# Substitutions in a nanobody against a SLOG family protein

The starting design is a nanobody modelled against a largely helical, acidic face of a SLOG family protein from Christensenella intestinihominis. Every structure and binding verdict here comes from computation rather than experiment.

Target: MKKYTCCFTGPGPERLPFSMTCRSLRRDFLYERILSAIVEKRKHDHCRTFLCGMDQGADLLCAQAVLELKEEFCASIRLACVLTYPGQAEDWPKKAREQYQSILERADRRIVLQDEETNGCLLAQKRFMIKRSSHLIAVSNGIYGGLPAYAVDYARKRGLSITVIEPALPSGHIL

Starting design: QVQLQESGGGLVQPGGSLRLSCAASGTGGSLILAGWYRQAPGKERELVASIVADDHTKYAESVEGRFTISRDNVKNTLYLQMNSLKPEDTAMYYCRDRISDSWGQGTQVTVSS

Numbering is sequential along each chain. The binder's I32 packs against target D28, Y31 and E32, while its V52 meets target L35 and F73. Salt bridges join binder R71, R96 and D97 to target E32, E72 and R23, respectively.

## Step 1: D54Q

Is D54Q, in CDR2, a favourable change for binding?

Result: Yes, it is predicted to be favourable. Aspartate's hydrogen bond to target S36 goes, but binder H56 takes over that partner, releasing its bond to target E40. Glutamine only grazes target E32, so the benefit may come from removing a negative charge near it. This variant becomes the current lead.

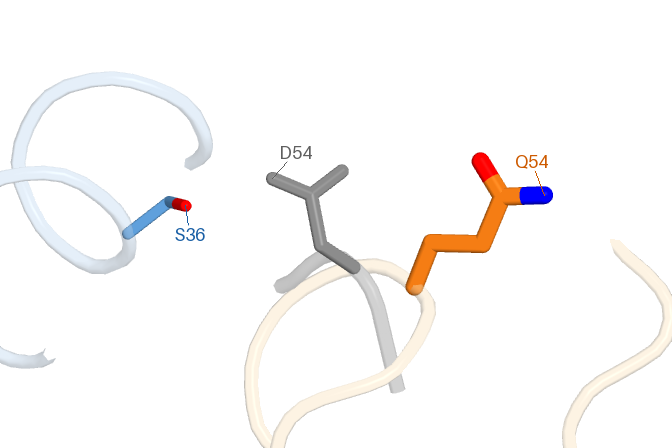
D54Q beside target S36, with the old side chain gray, the new one orange and the target blue. Dashes in these pictures mark polar contacts in a single prediction; the text follows the consensus of the predictions, so the two can differ.

## Step 2: I32R and I99Y

Is binding gained or reduced with I32R in CDR1 and I99Y in CDR3?

Result: Predicted binding is greatly reduced. Arginine forms a salt bridge with target E32 but gives up packing against D28, Y31 and L35. Tyrosine keeps target Y31, exchanging R23 for R27 and D28. The new polar contacts apparently cannot replace the isoleucines' fit.

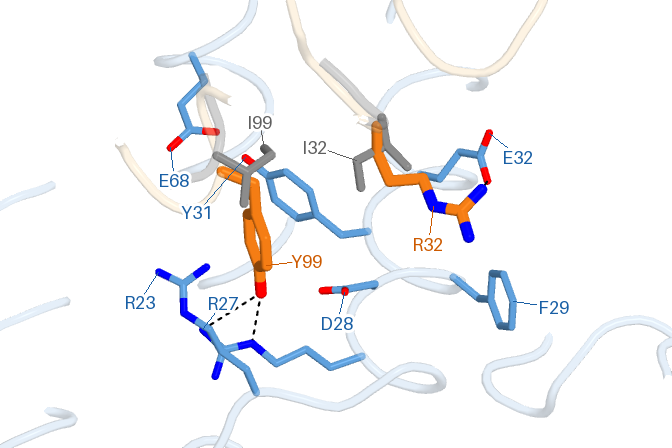
I32R and I99Y near target R23, R27, D28, Y31 and E32.

## Step 3: S50D

Would the CDR2 variant S50D bind less well than the current lead?

Result: Yes, far less well, by prediction. Serine lightly touches target E72 and F73. Aspartate packs against F73, but binder Y37 and R96 lose their bonds to target E72, and binder K58 its backbone bond to F73. Repulsion from E72 is a plausible cause.

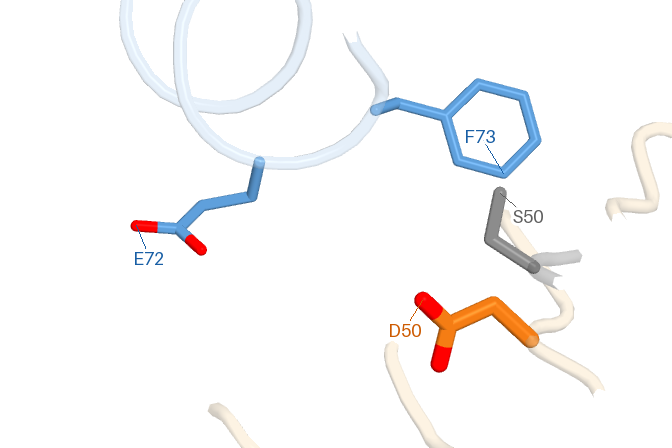
S50D beside target E72 and F73.

## Step 4: S50T and H56S

True or false: S50T with H56S, both in CDR2, would favour binding.

Result: False; the pair is predicted to disfavour it. Threonine gains a hydrogen bond to the target's E72 backbone and packs against F73. However, histidine spans target S36, V39, E40 and F73, whereas serine reaches only F73, a loss that probably outweighs the gain.

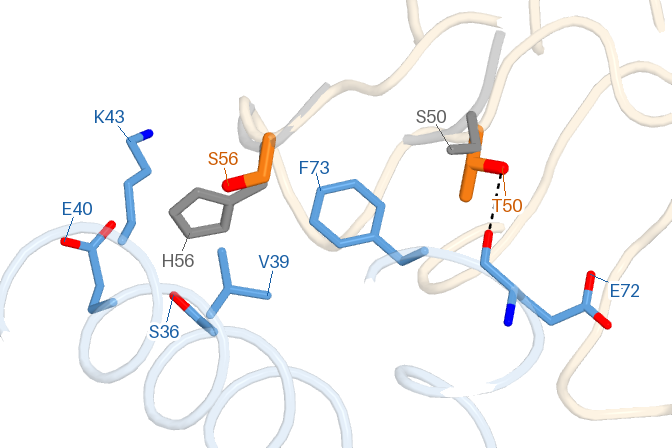
S50T and H56S among target S36, V39, E40, E72 and F73.

## Step 5: G28D and S100Y

Is binding diminished with G28D in CDR1 and S100Y in CDR3?

Result: Yes, modelled binding is sharply diminished. Tyrosine rests against target R23, which serine only brushes, but glycine's backbone hydrogen bond to R23 disappears. Binder I99 also loses R23, and binder I32 loses target D28, suggesting that both loops sit less snugly.

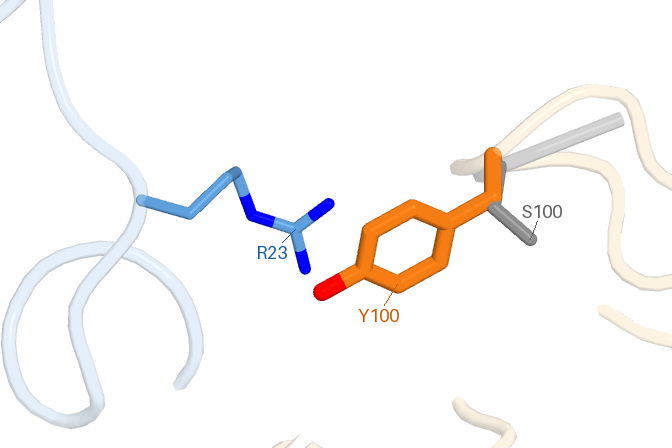
S100Y beside target R23.

## Step 6: R96H and D97P

Could you say whether R96H with D97P, in CDR3, is favourable?

Result: It is predicted to be highly unfavourable. The variant cannot be placed reliably, so its contacts are unknown. Histidine probably cannot replace arginine's salt bridge to target E72, and proline, replacing an aspartate near target R23, may distort the loop.

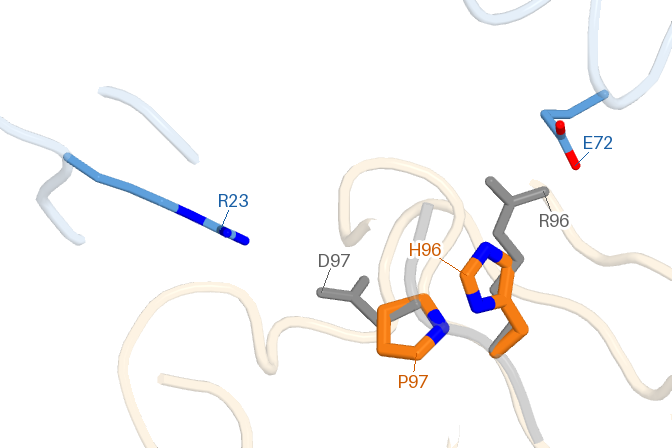
R96H and D97P laid onto the earlier design's pose, near target R23 and E72.

## Step 7: L33F and A53S

Is binding gained or reduced with L33F in CDR1 and A53S in CDR2?

Result: Gained, the prediction says. Phenylalanine keeps leucine's contacts with target L35 and E68 and adds L69 and F73, plausibly filling a hydrophobic patch. Serine retains alanine's packing against target E32 and adds a hydrogen bond. Either could be responsible, and both enter the current lead.

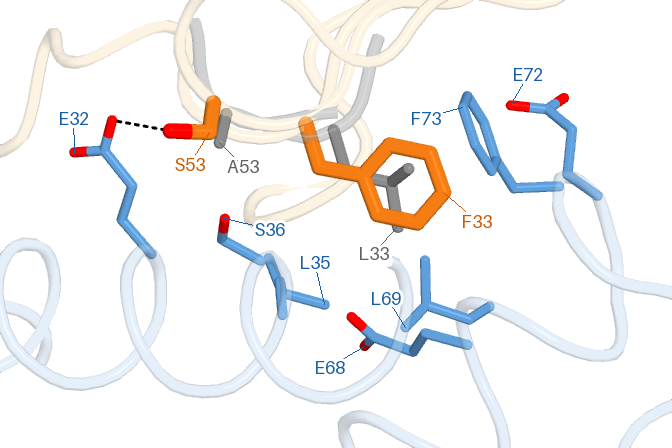
L33F and A53S among target E32, L35, E68, L69 and F73.

## Step 8: G28L and I32V

Would a variant with G28L and I32V in CDR1 bind less well?

Result: Yes, it is expected to bind less well. Leucine lacks glycine's backbone bond to target R23, and the shorter valine keeps target E32 but loses D28 and Y31. Either loss could loosen CDR1.

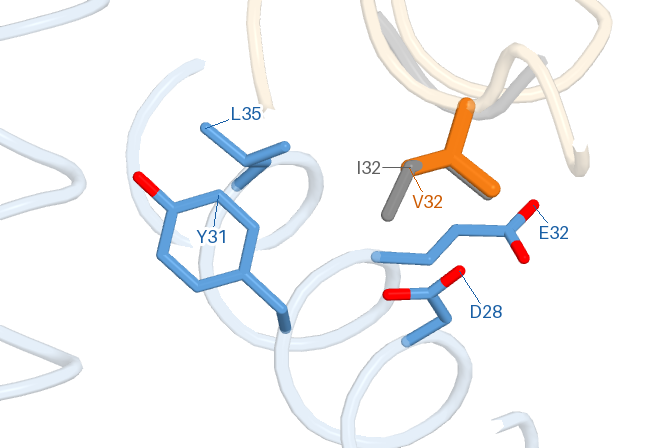
I32V near target D28, Y31, E32 and L35.

## Step 9: S53L

True or false: S53L in CDR2 would favour binding.

Result: False; computed binding is much poorer. Leucine cannot make serine's hydrogen bond to target E32 and lies against S36 instead. The nanobody shifts, and its G28 and S30 lose their backbone bonds to target R23. The site seems too tight for leucine.

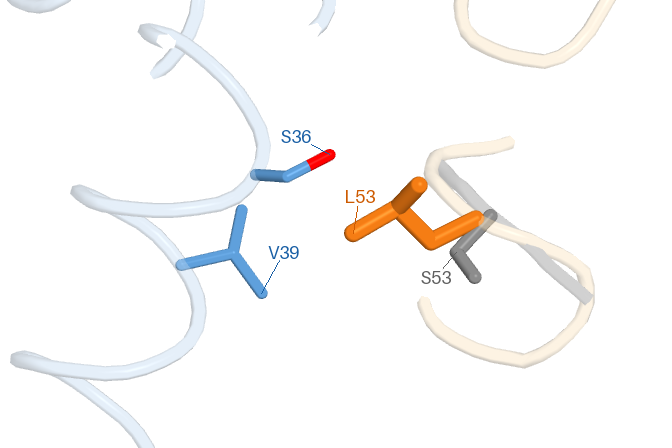
S53L near target S36 and V39, with the old binder laid onto the new pose.

## Step 10: S53N and T57V

Is binding diminished with S53N and T57V in CDR2?

Result: Yes, greatly diminished in the prediction. Asparagine hydrogen-bonds to target S36 rather than E32, and binder H56 loses its own bond to S36, suggesting competition. Binder position 57 skims target F73 either way, though valine may still contribute to the decline.

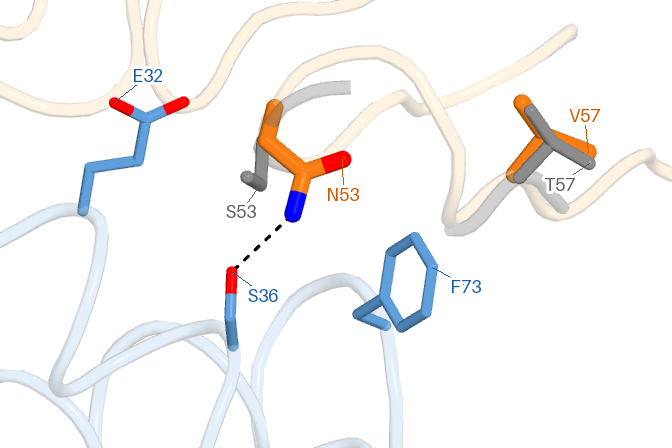
S53N and T57V near target E32, S36 and F73.

## Step 11: G28P and S100P

Is G28P in CDR1 with S100P in CDR3 a favourable change?

Result: No, it is computed to be unfavourable. Binder P28 packs against target L25, while position 100 remains marginal. Target R23 gains a backbone bond from binder I99 but loses those from binder positions 28 and 30, perhaps because proline restricts CDR1's shape.

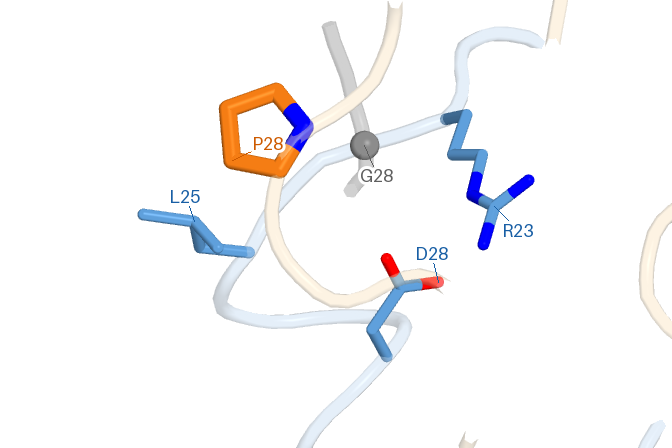
G28P near target R23, L25 and D28.

## Step 12: I32N and R96Q

Is binding gained or reduced with I32N in CDR1 and R96Q in CDR3?

Result: Modelled binding is severely reduced. Asparagine trades packing against target D28, Y31 and E32 for a hydrogen bond to E32, and neutral glutamine loses the salt bridge to target E72. The nanobody shifts, and new CDR3 contacts apparently fail to compensate.

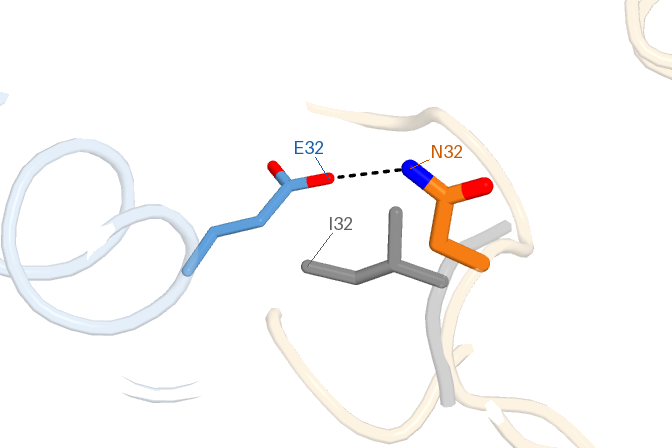
I32N beside target E32, with the old binder laid onto the new pose.

## Step 13: R98N and S100D

Would a variant with R98N and S100D in CDR3 bind less well?

Result: No, it is predicted to bind better. Asparagine surrenders arginine's salt bridges to target E71 and E72, while aspartate turns a glancing contact with target R23 into packing and a salt bridge. That pairing may outweigh the loss, but neither substitution is tested alone. Both join the current lead.

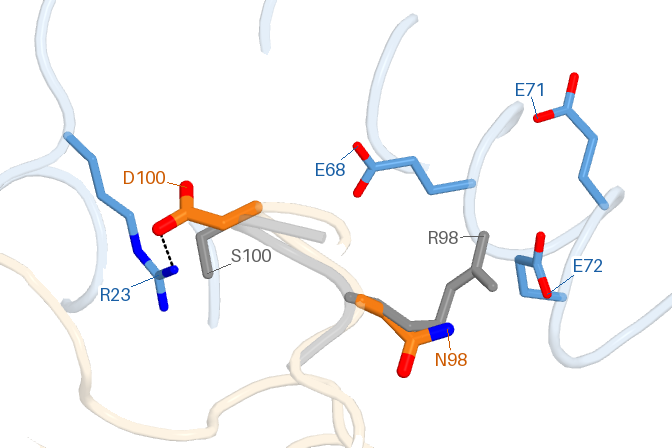
R98N and S100D near target R23, E71 and E72.

## Step 14: G28T and I51E

True or false: G28T in CDR1 with I51E in CDR2 would favour binding.

Result: False; weaker binding is expected. Threonine loses glycine's backbone bond to target R23, although binder S30 regains one. Glutamate finds no stable partner where isoleucine grazes target F73. Losing glycine's flexibility may be part of the cost.

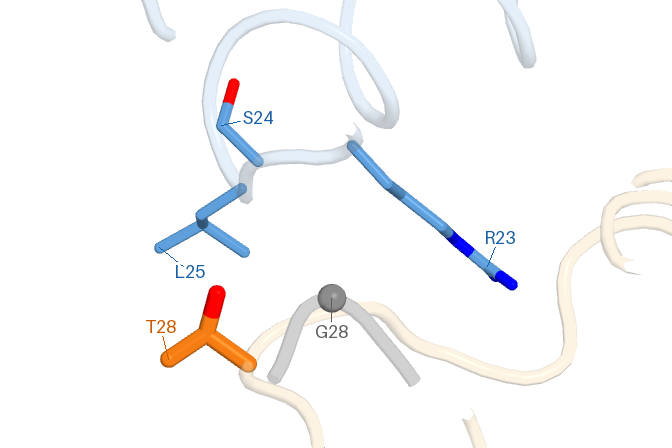
G28T near target R23, S24 and L25.

## Step 15: S50Y

Is binding diminished in the CDR2 variant S50Y?

Result: Yes, predicted binding falls steeply. Tyrosine keeps serine's contact with target F73 and adds packing and a hydrogen bond to E72. Yet binder H56 loses F73 and binder G28 loses its bond to target R23, so the bulky ring may displace other contacts.

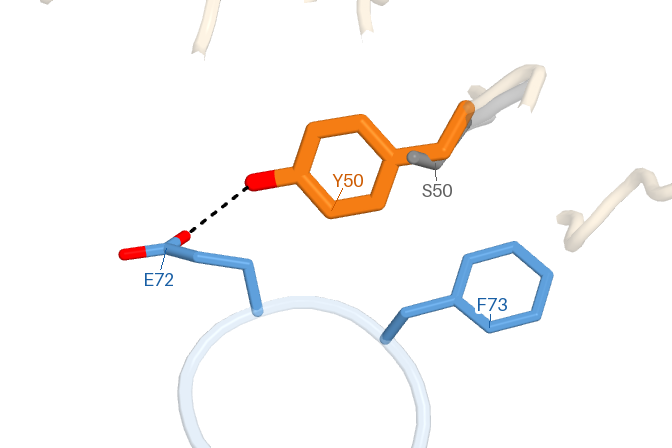
S50Y beside target E72 and F73.

## Step 16: I99M

Would you call I99M in CDR3 favourable for binding?

Result: No, the prediction is unfavourable. Both side chains pack against target R23 and Y31, and binder H56 even gains a hydrogen bond to target E40. The contacts do not explain this result.

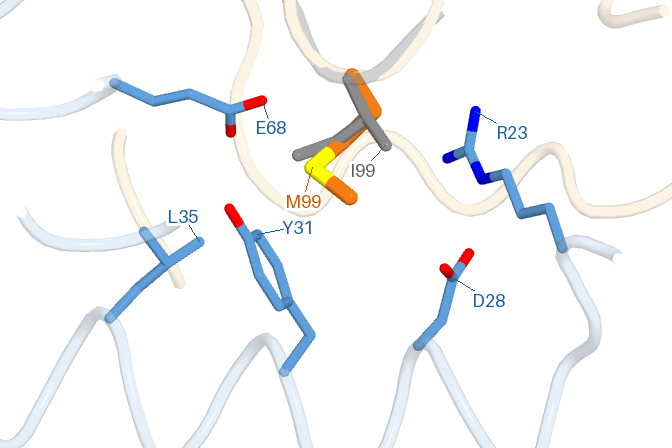
I99M near target R23, D28 and Y31.

## Step 17: I51W and H56V

Is binding gained or reduced with I51W and H56V in CDR2?

Result: Computed binding is greatly reduced. Tryptophan makes no lasting contact where isoleucine brushes target F73. Valine retains target V39 and F73 but loses E40 and histidine's hydrogen bond to S36. Those losses probably matter, though tryptophan's bulk could too.

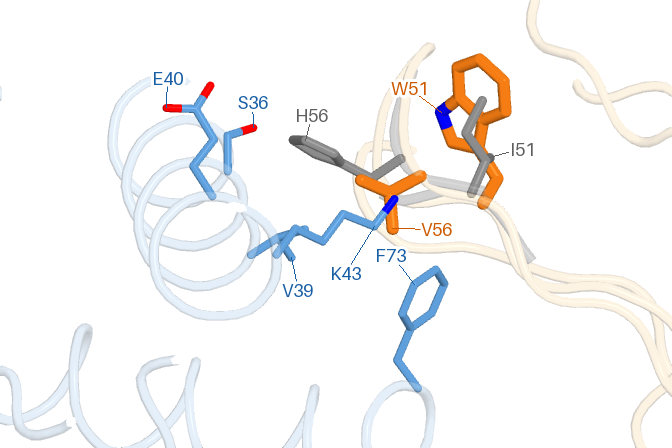
I51W and H56V with target S36, V39, E40 and F73.

## What this target wants

The best design carries L33F, A53S, D54Q, R98N and S100D. It is predicted to bind far better than the start, with a confidently modelled interface.

Final design: QVQLQESGGGLVQPGGSLRLSCAASGTGGSLIFAGWYRQAPGKERELVASIVSQDHTKYAESVEGRFTISRDNVKNTLYLQMNSLKPEDTAMYYCRDNIDDSWGQGTQVTVSS

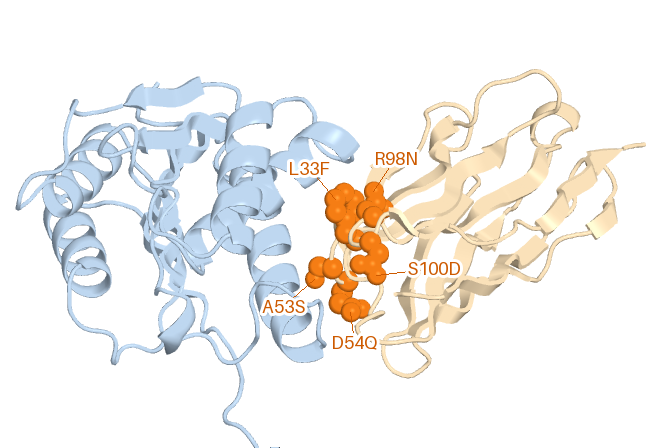
The final complex, with the target pale blue, the binder pale orange and the substituted side chains as orange spheres.

The predictions favour a hydrophobic centre, with binder F33 and V52 against target L35, L69 and F73, and binder I32 and I99 against target Y31. Beside it, they favour a small hydrogen-bonding serine at binder position 53 for target E32, neutral glutamine at 54, and histidine at 56 to span target S36 to F73.

Charge appears most useful where it has a specific partner: binder R71 with target E32, binder R96 with target E72, and binder D97 and D100 with target R23. Simply adding positive charge against this acidic face is not reliably favoured.

The predictions argue against acidic or bulky residues at binder position 50, larger ones at 53, and methionine at 99. They also favour keeping binder G28, I32, H56 and R96, although that evidence comes from paired substitutions. Avoid buying a new contact at the expense of the fit around it.